# Designing a minibinder against a family 9 glycosyltransferase

The target is a glycosyltransferase family 9 protein from the Bacteroidota/Chlorobiota group, possibly a single domain of it. The site combines its N-terminal helix with nearby loops. Every structure and binding effect described here is inferred by computation, and none has been measured.

Target sequence: MFEETRRTIGIAIARLFLGRKDAAPVTFSTLFTSARTALVIIPENQQHRTVVLPALQQLQNKFQGNRLTIIVNETFRELAGPFSRSTVVPVAKDHLNFFFLPKRSFFHRVLNQRYDVVVDLNLTLVPTGAYFARSVNAPLKVGFSQEHADAFYNFQFAAAPNRNPKMRYEQLLRTLSMF

Starting binder, 94 residues: MSEEEEIYSAIYKLERALDILEKLIELLKKVVKEMEEARKKQKQKKKEGGDSGDSEEILMAQMLYIFKKLIEALTKKRDRVRARLRRLRRRLRR

A model of the two together, with the target as the first chain:
Amino acid sequence: MFEETRRTIGIAIARLFLGRKDAAPVTFSTLFTSARTALVIIPENQQHRTVVLPALQQLQNKFQGNRLTIIVNETFRELAGPFSRSTVVPVAKDHLNFFFLPKRSFFHRVLNQRYDVVVDLNLTLVPTGAYFARSVNAPLKVGFSQEHADAFYNFQFAAAPNRNPKMRYEQLLRTLSMF
Amino acid sequence: MSEEEEIYSAIYKLERALDILEKLIELLKKVVKEMEEARKKQKQKKKEGGDSGDSEEILMAQMLYIFKKLIEALTKKRDRVRARLRRLRRRLRR
Repeated sequence: MFEETRRTIGIAIARLFLGRKDAAPVTFSTLFTSARTALVIIPENQQHRTVVLPALQQLQNKFQGNRLTIIVNETFRELAGPFSRSTVVPVAKDHLNFFFLPKRSFFHRVLNQRYDVVVDLNLTLVPTGAYFARSVNAPLKVGFSQEHADAFYNFQFAAAPNRNPKMRYEQLLRTLSMF
Repeated sequence: MSEEEEIYSAIYKLERALDILEKLIELLKKVVKEMEEARKKQKQKKKEGGDSGDSEEILMAQMLYIFKKLIEALTKKRDRVRARLRRLRRRLRR
């Protein structure tokens, strides 16, 4: 009940409490091509689940040897089944508060670990994904361009207008490979 | 960084936080108003012999409680931010 309103409030709360820390400017050491470890956040939207798989495969190919951590909603954890060489972190409903923000006690290891890059594959701004992107220790934080995204990502990707989700993910990965 | 530059930076950050706080409080008050109106319609349906689920009424009451407590907490934070802003602005004029 009132899920979209709860999500909007969750984003606002995260903007207030997580706020953009004084982040270092993007430097050569934050380039995607030089990154060795990554955290990726799977979209929550049901329509995006299957179209995201080629992007996940590309990310697993780059971040081999258990260097990729995958944040995924528990209800479609099976999406990550083919990615057994990656660390899968399922997010259950009771791991989130009323506003869909993660309870830190369930994610201590992820939140304290270092990554070279975080990639949020949600095409819209969602509180769970935004929280992880902002809170995880990484110098490069990638997300899709939209209102308030600057509070959570220091690299915002804008796909060409009218692109379907599959093309947006393809363009994102091509763009990241140039850096 | 000079002391003045640090004060300007703090003011900027607090003004942004205040803007977010004020907009969030306005949103929550609007949501609470809409929920209270929906709750009134639900109670009228019950009186007219409608069979609305008690679980919906309980959930609505719980959500209203949560939102009202959040408004209270955010309002207190807004007032503290306003007070800090007034103090910092006075320091710049000296």

The binder meets the site with two helices. On the first, I20, L21, L24, L28, V31 and M35 lie along the target's F2, T5, I9, A12, R15 and L16, while R16 forms a salt bridge with target D150. On the second, L59, M60, M63, I66, F67 and L70 cover the target's M1, F2, I9, F98 and F99.

Mutations always refer to the binder. Each candidate is made from, and compared with, the best design so far, called the parent.

## L27Y + L28V + L59W + F67W

Does L27Y + L28V + L59W + F67W compromise recognition of the target? Yes, predicted recognition suffers badly.

In the parent, F67 rests against target I9, F98 and F99, L28 against I9 and L59 against M1, while L27 grazes T8 and I9. The candidate has no reliable docked arrangement. Three larger side chains may crowd the interface, but their effects cannot be separated.

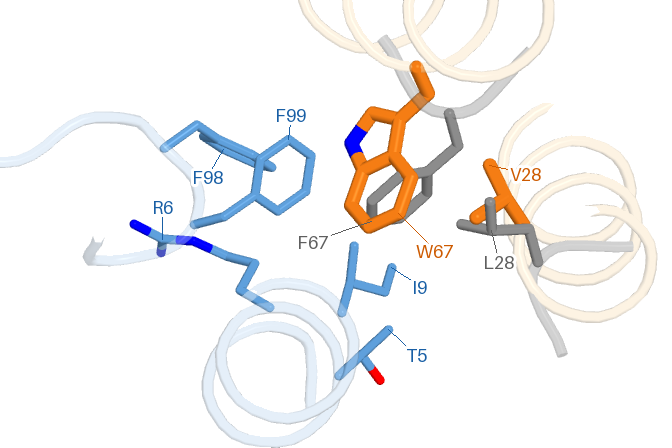
F67W and L28V near target T5, R6, I9, F98 and F99, with old side chains gray, new ones orange and target residues blue. Here and below, any dashes link polar atoms that lie close in one sampled model; only those that persist from model to model count as bonds in the text.

## F67Y + L74T + K77R

Would F67Y + L74T + K77R be a gain or a loss for binding? A large predicted loss.

Tyrosine adds a hydroxyl to the ring facing target I9, F98 and F99. Threonine replaces a leucine that brushes target L16, and K77 has no lasting contact to lose. The complex becomes uncertain, leaving no contacts to show which mutation is responsible.

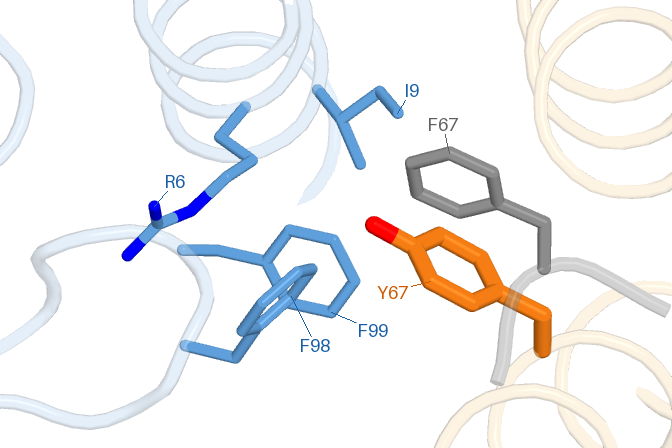
F67Y beside target R6, I9, F98 and F99.

## E56R + M60L + L70S

Give a verdict on E56R + M60L + L70S: tighter, looser, or same binding? Much looser, by prediction.

The parent's M60 meets target F2, L70 meets F99, and E56 skims M1. No dependable binding mode emerges for the candidate. Small, polar serine plausibly leaves F99 poorly covered, although the other mutations may contribute.

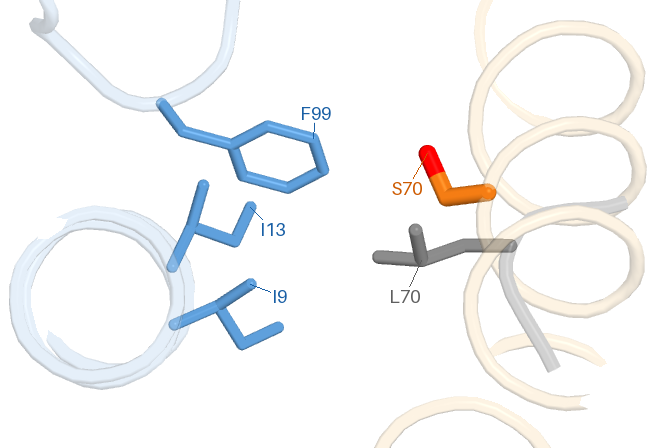
L70S with target I9, I13 and F99.

## A17E + V31I + L59V + F67M

Does A17E + V31I + L59V + F67M compromise recognition? Yes, it is expected to weaken.

Glutamate puts a charge where A17 lightly touches target L16. The residues against target T5 and M1 change size, and methionine removes the ring facing I9, F98 and F99. Lost aromatic packing is one possible cause, but the candidate's placement is too uncertain to tell.

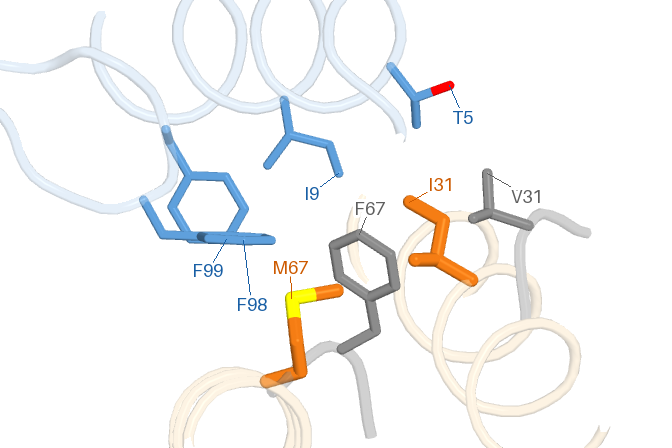
F67M and V31I near target T5, I9, F98 and F99.

## V31I + I66L + L70W

Would V31I + I66L + L70W be a gain or a loss? A heavy loss in computed binding.

The parent sets V31 against target T5, I66 against F98 and F99, and L70 against F99. All stay hydrophobic, yet the candidate finds no convincing fit. Shape may matter here, since tryptophan needs far more room than leucine.

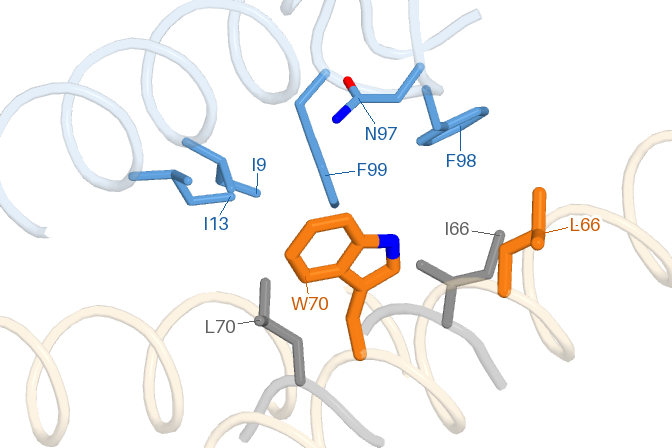
L70W and I66L among target I9, I13, N97, F98 and F99.

## L28M + L59M + I66L + L74I

What is the verdict on L28M + L59M + I66L + L74I: tighter, looser, or the same? Predicted binding is looser.

These mild swaps alter the residues facing target I9, M1, the F98/F99 pair and L16, respectively. The docking becomes unreliable, and the contacts do not explain why.

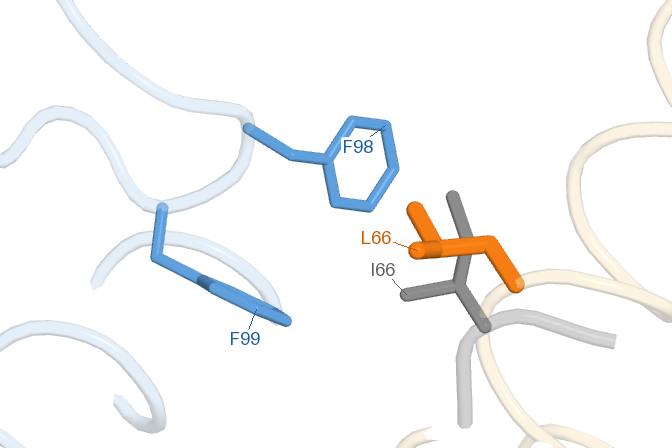
I66L next to target F98 and F99.

## L21F + L24E + L27H + M63F

Does L21F + L24E + L27H + M63F compromise recognition? Yes, severely, according to the prediction.

In the parent, L21 meets target L16, L24 meets I9 and A12, L27 grazes T8 and I9, and M63 spans M1, F2 and F98. The candidate cannot be placed with confidence. Burying glutamate against I9 and A12 would probably be costly, and the new rings may fit poorly.

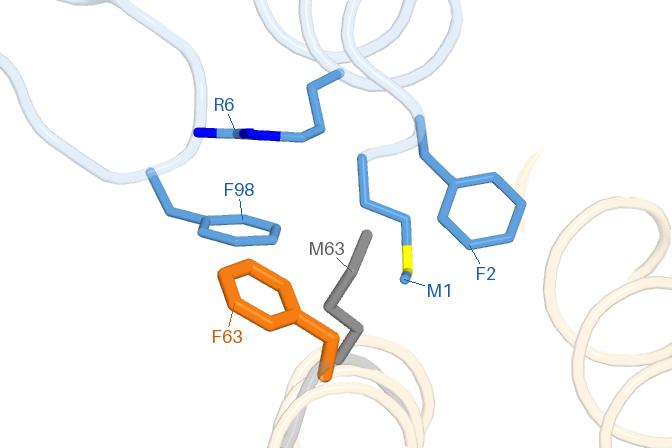
M63F, laid onto the parent's pose, with target M1, F2, R6 and F98.

## E22N + A38M + M63A

Would E22N + A38M + M63A be a gain or a loss? A loss in modelled binding.

Neither E22 nor A38 holds the target steadily, whereas M63 reaches its M1, F2 and F98. No clear bound geometry remains. Shortening that methionine is the likeliest cause, though it is not tested alone.

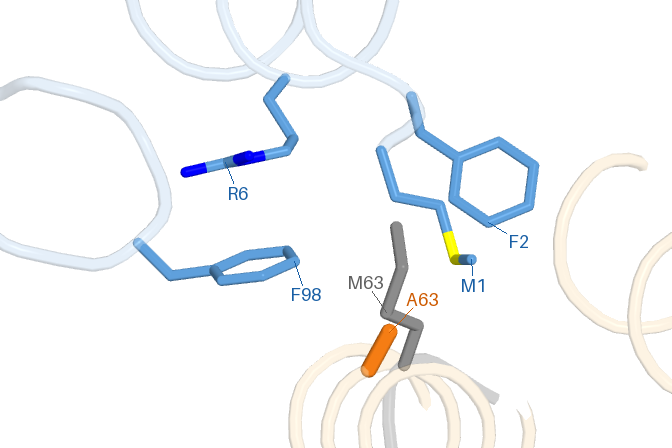
M63A near target M1, F2, R6 and F98.

## R16V + L59I + F67E

Give a verdict on R16V + L59I + F67E: tighter, looser, or the same? Looser, as computed.

Valine cannot keep the salt bridge to target D150, isoleucine reshapes the contact with M1, and glutamate brings charge to I9, F98 and F99. The candidate's position is unresolved. A carboxylate seems ill suited to that oily patch.

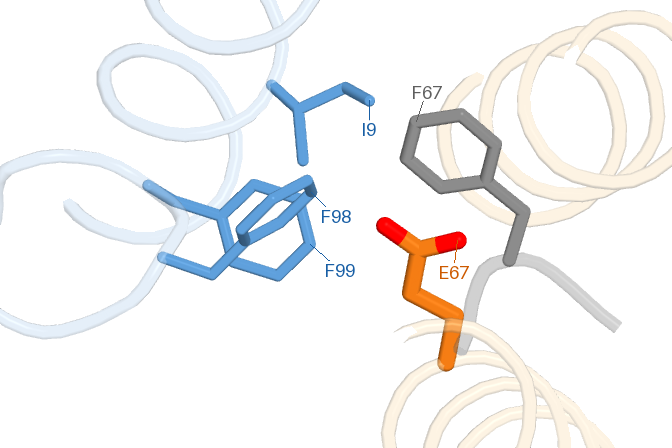
F67E facing target I9, F98 and F99.

## K13H + L28A + S52A

Does K13H + L28A + S52A compromise recognition? No, predicted recognition improves.

Position 13 and loop position 52 make no steady target contact before or after. A28 gives up leucine's contact with target I9, and L59 loosens from M1. Meanwhile, L27 gains target T5, V31 gains F2 and L70 gains I9. The smaller residue may let the helices settle differently, but no mutation is isolated. This candidate becomes the parent, carrying all three forward.

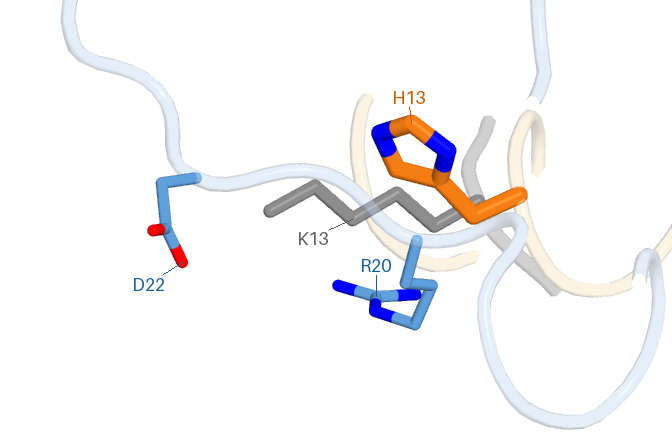
K13H with target R20 and D22.

## I20E + L21F + F67M + L74R

Would I20E + L21F + F67M + L74R be a gain or a loss? A predicted loss.

E20 forms a salt bridge with target R15 and keeps L16, but loses isoleucine's packing with A12. F21 still meets L16, M67 trades F98 for F99 while keeping I9, and position 74 stays unengaged.

Elsewhere, L24 shifts from target I9 toward I13 and L16, M60 gains F2, and L27 and V31 lose T5 and F2, respectively. The new charge pair apparently does not compensate for the rearranged packing.

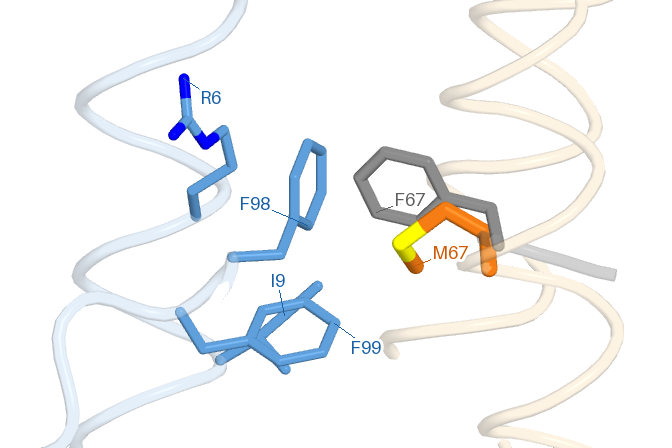
F67M beside target R6, I9, F98 and F99.

## L21W + L24H + M35Y

Is binding tighter, looser, or the same with L21W + L24H + M35Y? It is expected to be far looser.

Rings replace the flexible side chains that meet target L16, I9 and A12, and F2. No trustworthy complex results. The surface of the target helix may not accommodate tryptophan and histidine side by side.

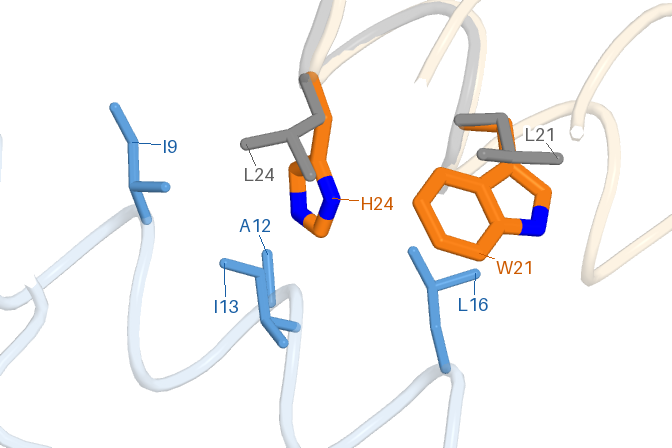
L24H and L21W, superimposed on the parent's pose, with target I9, A12, I13 and L16.

## L59F + F67H + L74I

Does L59F + F67H + L74I compromise recognition? Yes, computed recognition falls sharply.

The parent's L59 only brushes target M1 and L74 has no stable contact, but F67 lies against I9 and F98. The candidate lacks a well-defined binding mode. Histidine's smaller, more polar ring may cover those residues poorly.

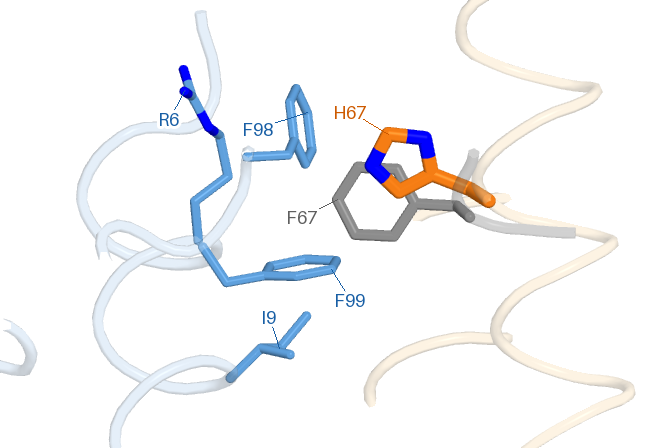
F67H, placed on the parent's pose, near target R6, I9, F98 and F99.

## M63L + I66L + K77Q

Would M63L + I66L + K77Q be a gain or a loss? A large loss in predicted binding.

In the parent, M63 contacts target M1, F2 and F98, I66 contacts F98, and K77 grazes F17. The candidate's docking is uncertain. Leucine branches differently from both methionine and isoleucine, which could upset the fit around F98.

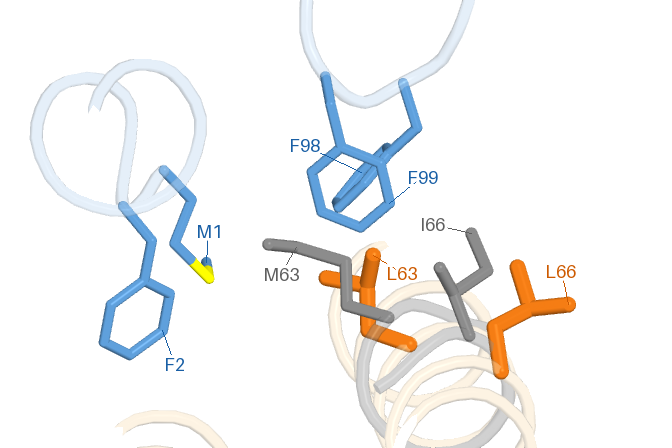
M63L and I66L, overlaid on the parent's pose, with target M1, F2, F98 and F99.

## A17L + M35Y + M63A

Give a verdict on A17L + M35Y + M63A: tighter, looser, or the same? Much looser, as modelled.

L17 turns a glancing touch on target L16 into real packing, and Y35 keeps F2. However, A63 retains only F98, losing M1 and F2. This second setback involving M63A suggests that the position benefits from a long side chain.

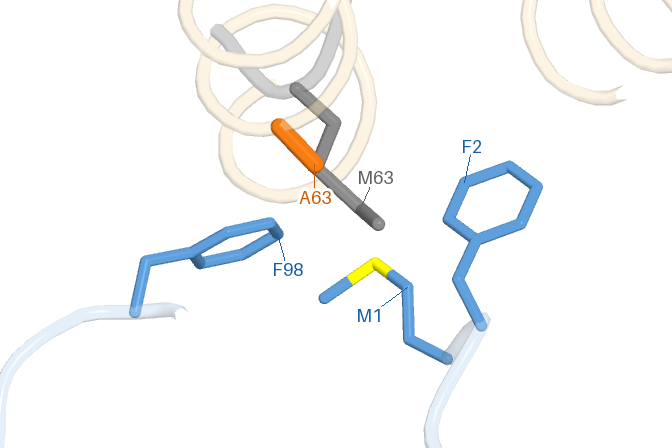
M63A with target M1, F2 and F98.

## Y12A + L21A + V31G + M35Y

Does Y12A + L21A + V31G + M35Y compromise recognition? Yes, the prediction is weaker.

Position 12 stays out of contact and Y35 keeps target F2, but A21 scarcely reaches L16, and G31 loses F2 and T5. Binder I20, L27 and M63 also release L16, T5 and M1, respectively. L70 gains target I13 and K77 gains L16, apparently too little to offset the thinner packing. Glycine may also destabilize the helix.

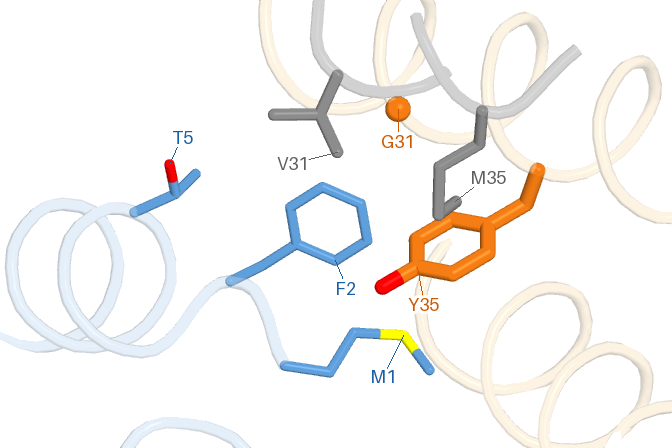
M35Y and V31G near target M1, F2 and T5.

## R16E + L24T + F67Y + K77R

Would R16E + L24T + F67Y + K77R be a gain or a loss? A large predicted gain.

R16 has no steady contact in this parent, whereas E16 forms salt bridges with target R15 and R20. T24 preserves packing with I9 and A12. Y67 keeps I9 and F98 and adds F99, while R77 lies against F17, which lysine only grazed. L70 loses I9.

Complementary charge and fuller aromatic packing plausibly both help. F67Y and K77R also appear in the much poorer candidate containing L74T, so their value seems to depend on context. All four mutations are kept.

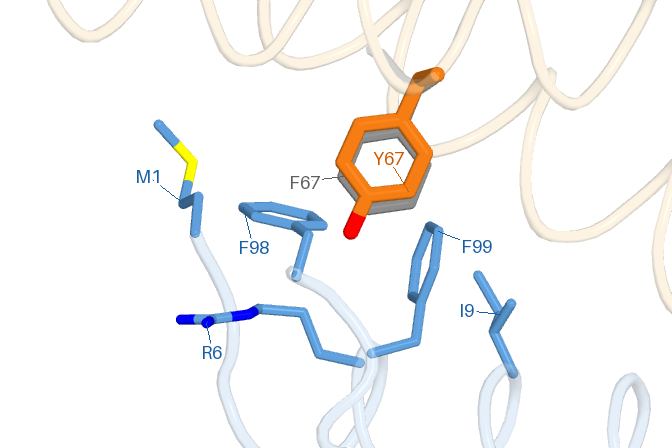
F67Y with target M1, R6, I9, F98 and F99.

## The resulting design

The best design overall is K13H + R16E + L24T + L28A + S52A + F67Y + K77R. It is predicted to bind far better than the start, with a confidently modelled interface.

Final sequence: MSEEEEIYSAIYHLEEALDILEKTIELAKKVVKEMEEARKKQKQKKKEGGDAGDSEEILMAQMLYIYKKLIEALTKRRDRVRARLRRLRRRLRR

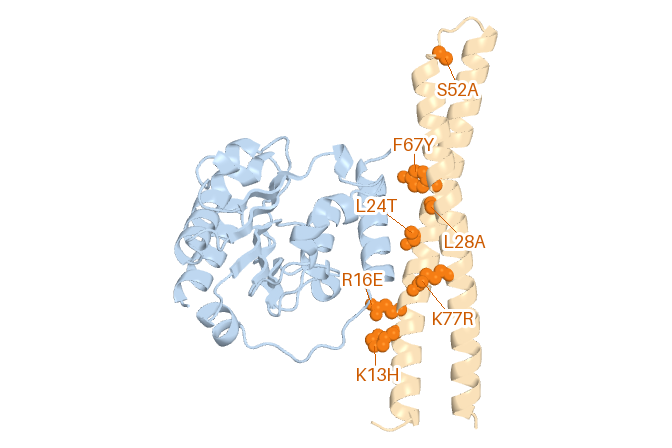
The whole final complex, with the target pale blue, the binder pale orange and side chains that differ from the start as orange spheres.

## What this target wants

Because mutations always come in groups, these preferences are inferences. On the binder's first helix, the predictions favor an acidic residue at 16, facing target R15 and R20. They favor aliphatic I20, L21 and L27 along the target helix from T5 to L16. Position 24, against I9 and A12, accepts leucine or compact threonine, and alanine suffices at 28.

On the second helix, they favor M63, I66, L70 and tyrosine or phenylalanine at 67, together covering target F98, F99 and I9. Arginine at 77 offers a long, flat-ended side chain to target F17.

The predictions disfavor candidates that put charge at 20, 24 or 67, add bulky rings at 21, 63 or 70, or strip side chains from 21, 31, 63 or 70. Even mild swaps such as I66L appear only in poorer candidates. They favor closely fitted hydrophobic packing in the center, with complementary charge at its edge.